# Editing a minibinder against a DsrE/DsrF-like protein

The target is a DsrE/DsrF-like family protein from Nitrospirota.

Target sequence: MATSIVLVIREDPRTTHRPVEALRIALGLAAGENPITVVLLGAAGQLLAEETDDIVDVEILEKYLPSFEQLEIPFLLVLPEGATPDLQEGFQVTFGSVEQVQAAIAQADRVLVF

Starting binder: HHHFLLSPEDFLSIFEAFKDLSPEDLIAFVRVMLAFDDEEAAEFALSLIRAIAEHKGSPEYEEAYREASREFEEHFGR

Structure prediction before any mutation:
Amino acid sequence: MATSIVLVIREDPRTTHRPVEALRIALGLAAGENPITVVLLGAAGQLLAEETDDIVDVEILEKYLPSFEQLEIPFLLVLPEGATPDLQEGFQVTFGSVEQVQAAIAQADRVLVF
Amino acid sequence: HHHFLLSPEDFLSIFEAFKDLSPEDLIAFVRVMLAFDDEEAAEFALSLIRAIAEHKGSPEYEEAYREASREFEEHFGR
């Protein structure tokens, strides 16, 4: 039976390597038959921004992101109220609430937090 | 330099999330890292699979670790 996974990223990818590190792990998990949802909280939404020049490990991020689009890996973004970031097109993105994140976590077989 | 620097706490958290994945899923995880030439992530993946195989104590997981190790060594020219 497939293992559902929620991976939560909450740190700012412009100040730390951990968000890009989390995406590398997420894609590895997606190679199996494991449905995975990536939750991006606050500044973590910058991983999908049109402007990525300031992202730590941006070179690796750029190598990995096309696969997230190709595999249609869902992103659930929870941004500050009123935030409308300029995001790259092509990704499967849902803008949501803390309550939707809590529901996703509760339904998942495994949860990772970065 | 590509950062892949996990604390022991992070490793244990990921171990707990991965320990029940099939041997096939664990090999696939390593193969993704190899496909991206991501040596540091592949080294992490091998350490994780080794720990899981030791935890499970089963031949199938031990073989998965050996297979993943062979692919890693082949890919990076060891």

All structures and binding outcomes here are model predictions, so experiments might show something different.

## 1. F36I/D38E

F36I/D38E probably leaves the binder holding the target far less tightly. In the starting design, which remains the working design, Phe36 ends helix 2 against target Leu27, Lys63 and Tyr64. Nearby loop residue Asp38 forms a salt bridge with target Arg24 and a hydrogen bond with Tyr64. The variant has no reliable placement, so either the missing ring or the longer acid could be responsible.

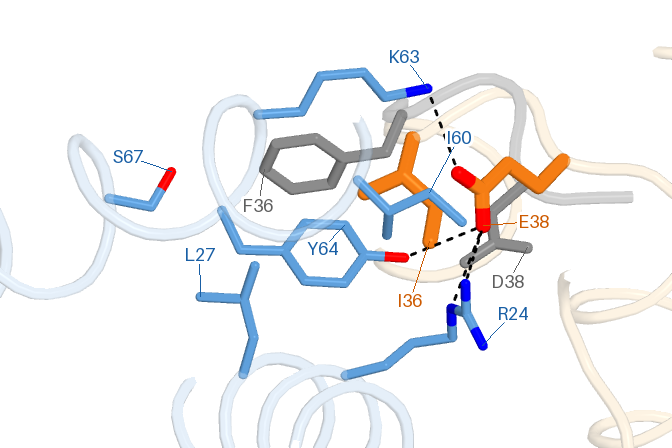
F36I/D38E near target Arg24, Leu27, Lys63 and Tyr64, with old side chains gray, new ones orange and target residues blue. Here and below, any dashes link polar atoms that lie close in one sampled model; a bond that most other predictions lack is treated as absent in the text.

## 2. H3E/F29Y/F36W

The computed binding call for H3E/F29Y/F36W is a large loss. Originally, loop residue His3 hydrogen-bonds to target Asp57, and Phe29 in helix 2 rests on target Ile25, Gly28 and Leu29. No dependable complex emerges. Glu3 may repel Asp57, or the larger aromatics may crowd their sites.

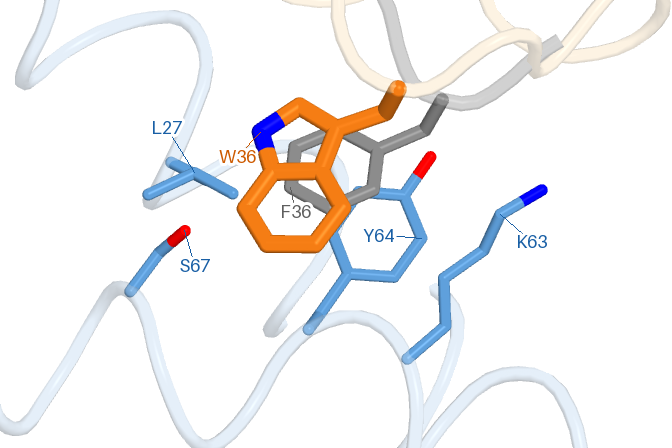
F36W beside target Leu27, Lys63 and Tyr64.

## 3. F4I/F29V/M33L

With F4I/F29V/M33L in place, the target is predicted to be engaged far worse than by the working design. The edits remove Phe29's ring and that of Phe4, which lies across target Glu21, Arg24 and Ile25; Met33 only grazes the target. The pose becomes uncertain, perhaps because smaller, branched side chains cannot cover the same surface.

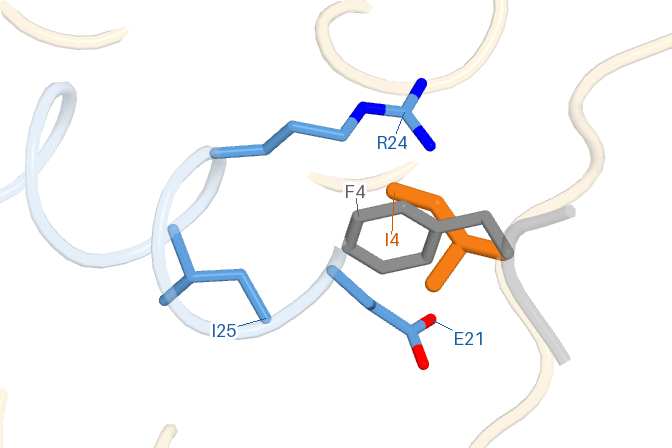
F4I beside target Glu21, Arg24 and Ile25.

## 4. H2A/L5Q/D25L

With H2A/L5Q/D25L, the binder's modelled hold is essentially unchanged, and the working design stays. Ala2 still touches target Ile60, and Gln5 keeps the backbone hydrogen bond to target Glu21, which needs no particular side chain. In helix 2, Leu25 trades a hydrogen bond with target Asn34 for packing on Gly32.

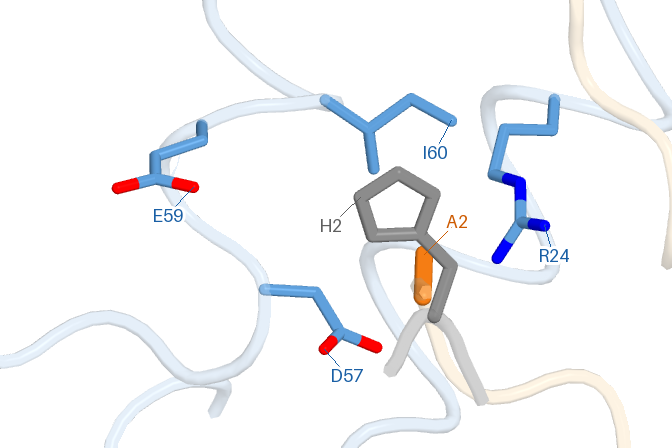
H2A near target Asp57, Glu59 and Ile60.

## 5. L5G/A17R/F29S

Were the binder to take on L5G/A17R/F29S, the expected result would be a loss of binding. Gly5 gives up the bond to target Glu21. In helix 1, Arg17 loses alanine's packing on target Arg110 and Leu112, and binder Asp20's salt bridge to Arg110 disappears. Ser29 hydrogen-bonds to target Gly28's backbone but leaves Ile25 and Leu29, plausibly a poor exchange for hydrophobic cover.

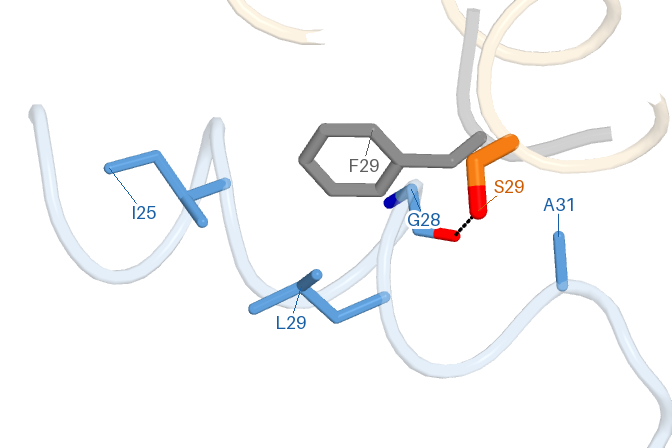
F29S near target Ile25, Gly28 and Leu29.

## 6. L6F/L21M/F29L

L6F/L21M/F29L probably weakens binding. Phe6 extends the loop's reach from target Glu21 to Ile25 and Phe114. However, Met21 loses leucine's contact with target Thr3, and binder Leu29 packs only against target Gly28. Hydrophobicity alone may not replace the breadth of Phe29's ring.

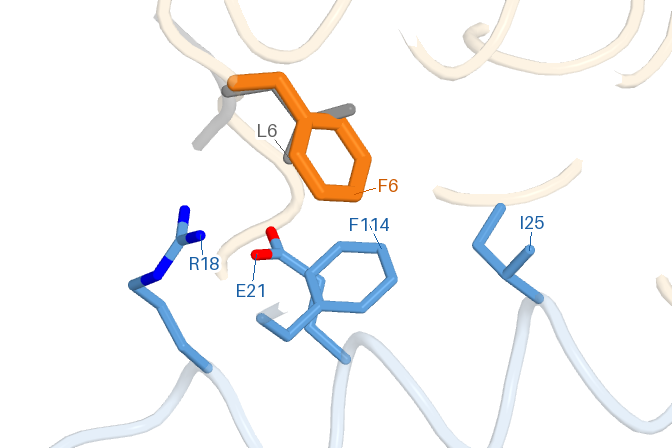
L6F near target Glu21, Ile25 and Phe114.

## 7. F4N/A28K/M33L

The predicted call for F4N/A28K/M33L is a large loss. Asn4 abandons phenylalanine's site for target His17, and Lys28 only brushes target Ala31, where alanine sat snugly. Leu33 gains target Tyr64, but binder Phe29 slips off target Ile25. Losing the Phe4 ring may unseat the loop.

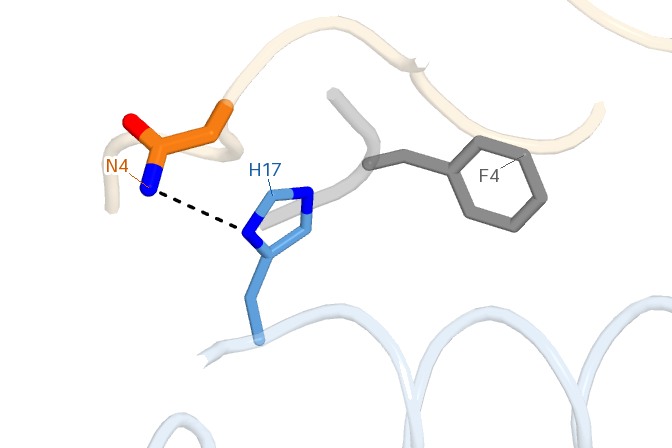
F4N near target His17, with the old binder superimposed on the new pose.

## 8. F18E/A28Q

With F18E/A28Q in place, the modelled binder engages the target about as well as the working design, which is retained. Glu18 in helix 1 forfeits phenylalanine's packing on target Ile25 and Leu29, while Gln28 still meets target Ala31. New contacts, including binder Phe15 on target Ile5, may compensate.

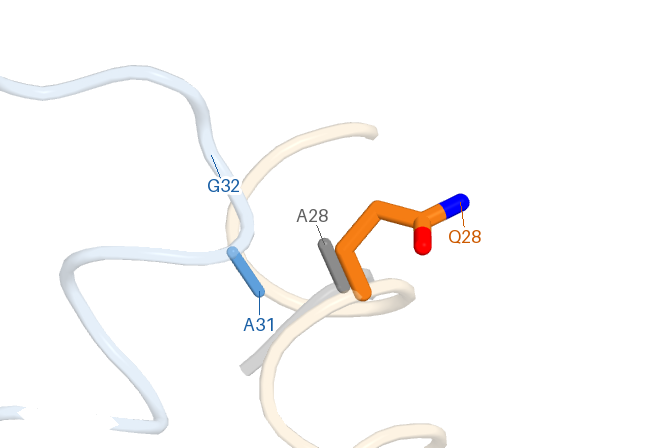
A28Q beside target Ala31 and Gly32.

## 9. S13N/A17V/S58T

With S13N/A17V/S58T, the predicted hold tightens greatly, and this variant becomes the working design. Val17 packs against Arg110 and Leu112 on a target strand, as alanine did, though without the backbone bond to Arg110. Asn13, like serine, only skims Leu112, and position 58 stays clear of the target. Valine's extra methyl groups may fill the site better, but no variant isolates that edit.

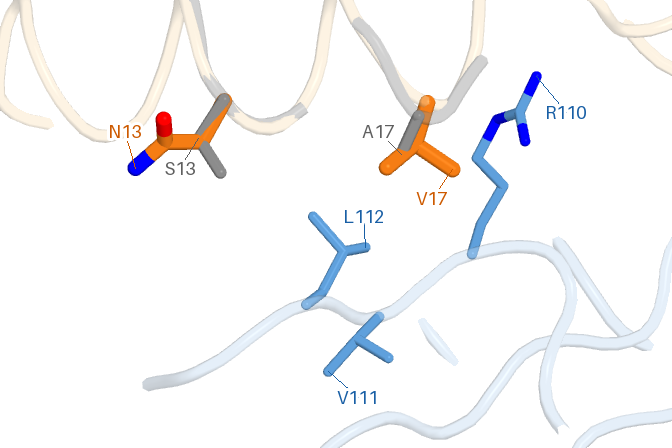
A17V and S13N beside target Arg110, Val111 and Leu112.

## 10. A28P/M33F

Were the binder to adopt A28P/M33F, computed binding would decline. Pro28 keeps the contact with target Ala31, and Phe33 packs against target Arg24 and Tyr64, which methionine only grazes. Yet binder Phe18 and Phe29 both leave target Ile25. Proline may distort helix 2, or the new ring may displace it.

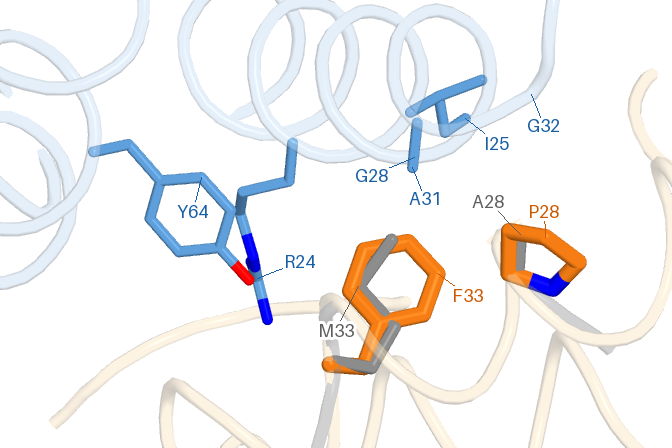
M33F and A28P near target Arg24, Ile25, Ala31 and Tyr64.

## 11. L5E/N13H/D38S

L5E/N13H/D38S probably leaves binding far weaker. Glu5 keeps the backbone bond to target Glu21, and His13 adds hydrogen bonds to the backbone of target Val111 and Val113. Ser38, however, reduces the salt bridge with target Arg24 to a hydrogen bond and loses Ile60 and Tyr64. Binder His3 also drops its backbone bonds to target Arg24 and Asp57, suggesting that Asp38 helps organize this region.

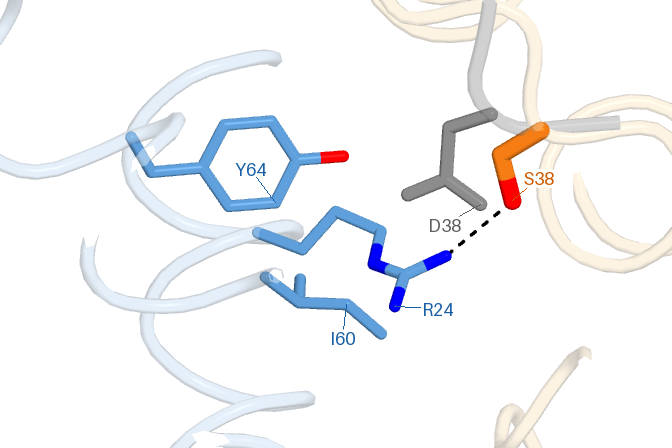
D38S near target Arg24, Ile60 and Tyr64.

## 12. V17R/D38E

The modelled call for V17R/D38E is a large loss. The variant has no trustworthy pose from which to read contacts. Arg17 brings a positive charge to where valine packs on target Arg110, and Glu38 may be too long to fit between target Arg24 and Tyr64.

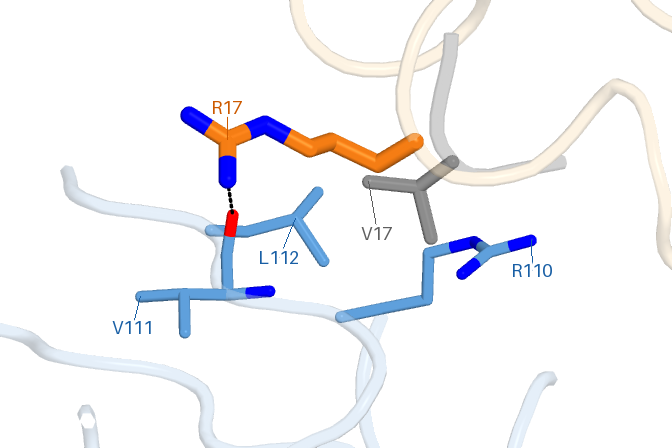
V17R beside target Arg110, Val111 and Leu112.

## 13. F18V/D25H

With F18V/D25H in place, predicted engagement about matches the working design's, so neither edit is kept. Val18 leaves target Ile25 and scarcely reaches Leu29. His25 packs and hydrogen-bonds at target Gly32, giving up aspartate's bonds to Glu33 and Asn34. Both positions again appear tolerant.

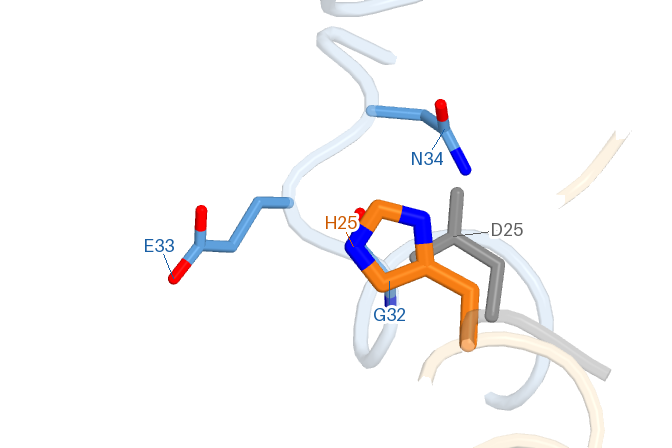
D25H beside target Gly32, Glu33 and Asn34.

## 14. F4W/I14A

With F4W/I14A, the computed hold loosens. Trp4 keeps phenylalanine's partners, target Glu21, Arg24 and Ile25, although neighboring His3 loses its backbone bond to target Asp57. Ala14 in helix 1 cannot reach target Phe114 as isoleucine does. Either the bulkier ring or the hydrophobic gap could account for the decline.

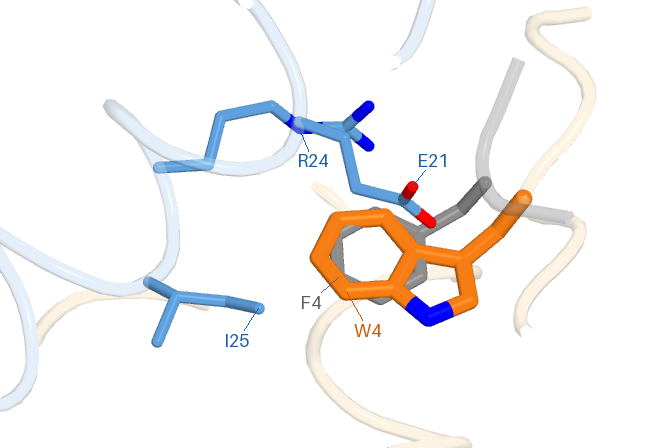
F4W against target Glu21, Arg24 and Ile25.

## 15. F4Y/L5K/V32P

Were the binder to take on F4Y/L5K/V32P, predicted binding would hardly change, so the working design stands. Tyr4 retains target Glu21 and Arg24, while binder Ile14 and Phe44 take over its contact with target Ile25. Lys5's backbone bonds to target His17 instead of Glu21. Pro32 keeps valine's packing on target Leu27 and Gly28 and adds Ala31, perhaps offsetting any helix strain.

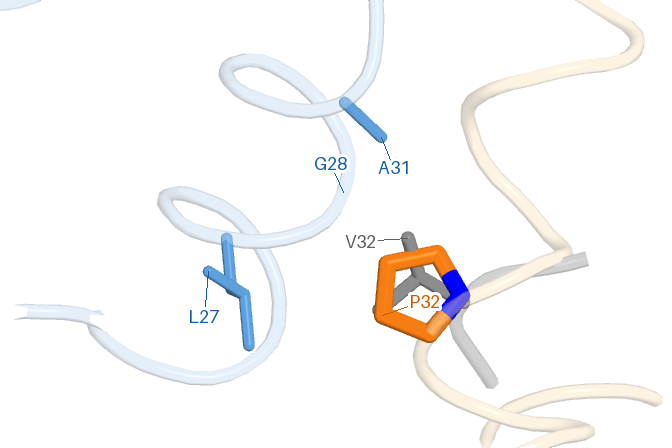
V32P against target Leu27, Gly28 and Ala31.

## 16. L12K/E67L

L12K/E67L probably tightens binding, and the variant becomes the working design. Position 12 in helix 1 and position 67 in helix 4 make no lasting target contact before or after, so the interface does not explain the gain. An effect on the binder's own fold is possible.

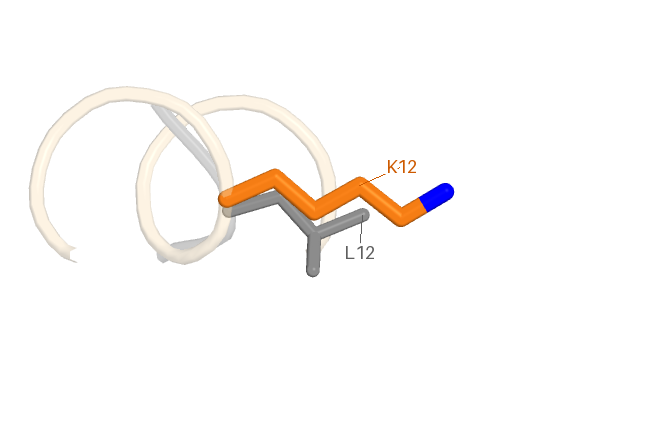
L12K, with no target residue close enough to draw.

## 17. F18L/M33Q/H55E

The predicted call for F18L/M33Q/H55E is a loss. Leu18 gives up phenylalanine's packing on target Ile25 and Leu29, and position 55 in helix 3 remains out of contact. Gln33 adds hydrogen bonds to target Tyr64 and Arg24's backbone, but binder His3 loses its bonds to target Asp57. Since other variants tolerate losing Phe18, the polar Gln33 is a plausible cause.

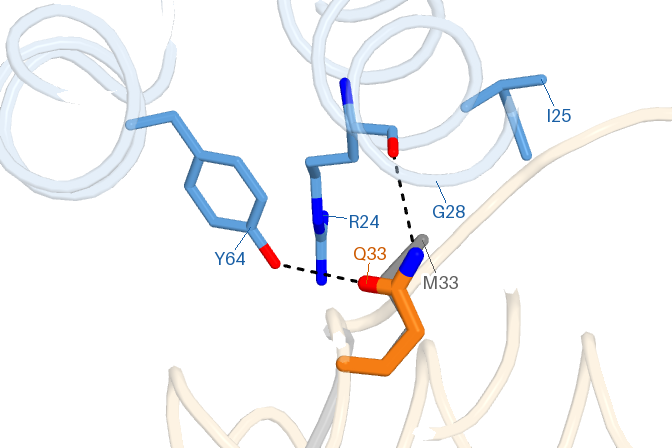
M33Q near target Arg24, Ile25, Gly28 and Tyr64.

## What this target wants

The best design is variant 16, carrying L12K/S13N/A17V/S58T/E67L. It has a confidently modelled interface and is predicted to bind far better than the start.

Final binder: HHHFLLSPEDFKNIFEVFKDLSPEDLIAFVRVMLAFDDEEAAEFALSLIRAIAEHKGTPEYEEAYRLASREFEEHFGR

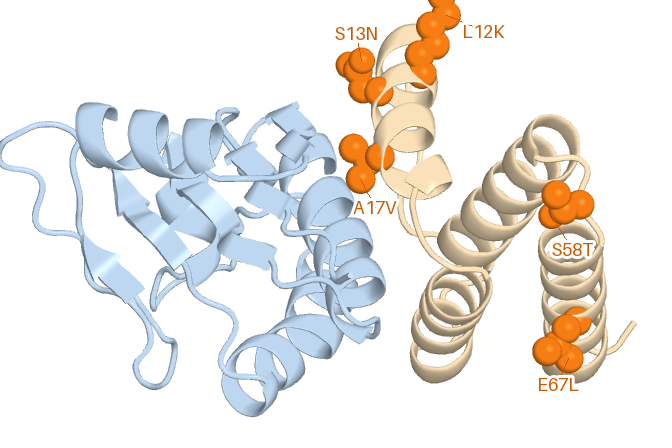
The final complex, with the target pale blue, the binder pale orange and side chains that differ from the start as orange spheres.

The predictions favor aromatic cover over the target helix running from Glu21 to Leu29: Phe or Tyr at binder position 4, Phe29 over target Ile25, Gly28 and Leu29, and Phe36 against target Leu27, Lys63 and Tyr64. They also favor the short acid Asp38 at target Arg24 and Tyr64, and His3 beside target Asp57. Along helix 1, the preferred design places hydrophobic Ile14 on target Phe114 and compact Val17 on target Arg110 and Leu112, with Asp10 and Asp20 pairing with target Arg18 and Arg110.

Binder positions 2, 18 and 25 appear more forgiving. The predictions argue against arginine at 17, a nonaromatic residue at 4, and replacing Phe29, Met33, Phe36 or Asp38; extra hydrogen bonds do not rescue such variants. Every variant combines edits, so these preferences for individual positions remain inferences.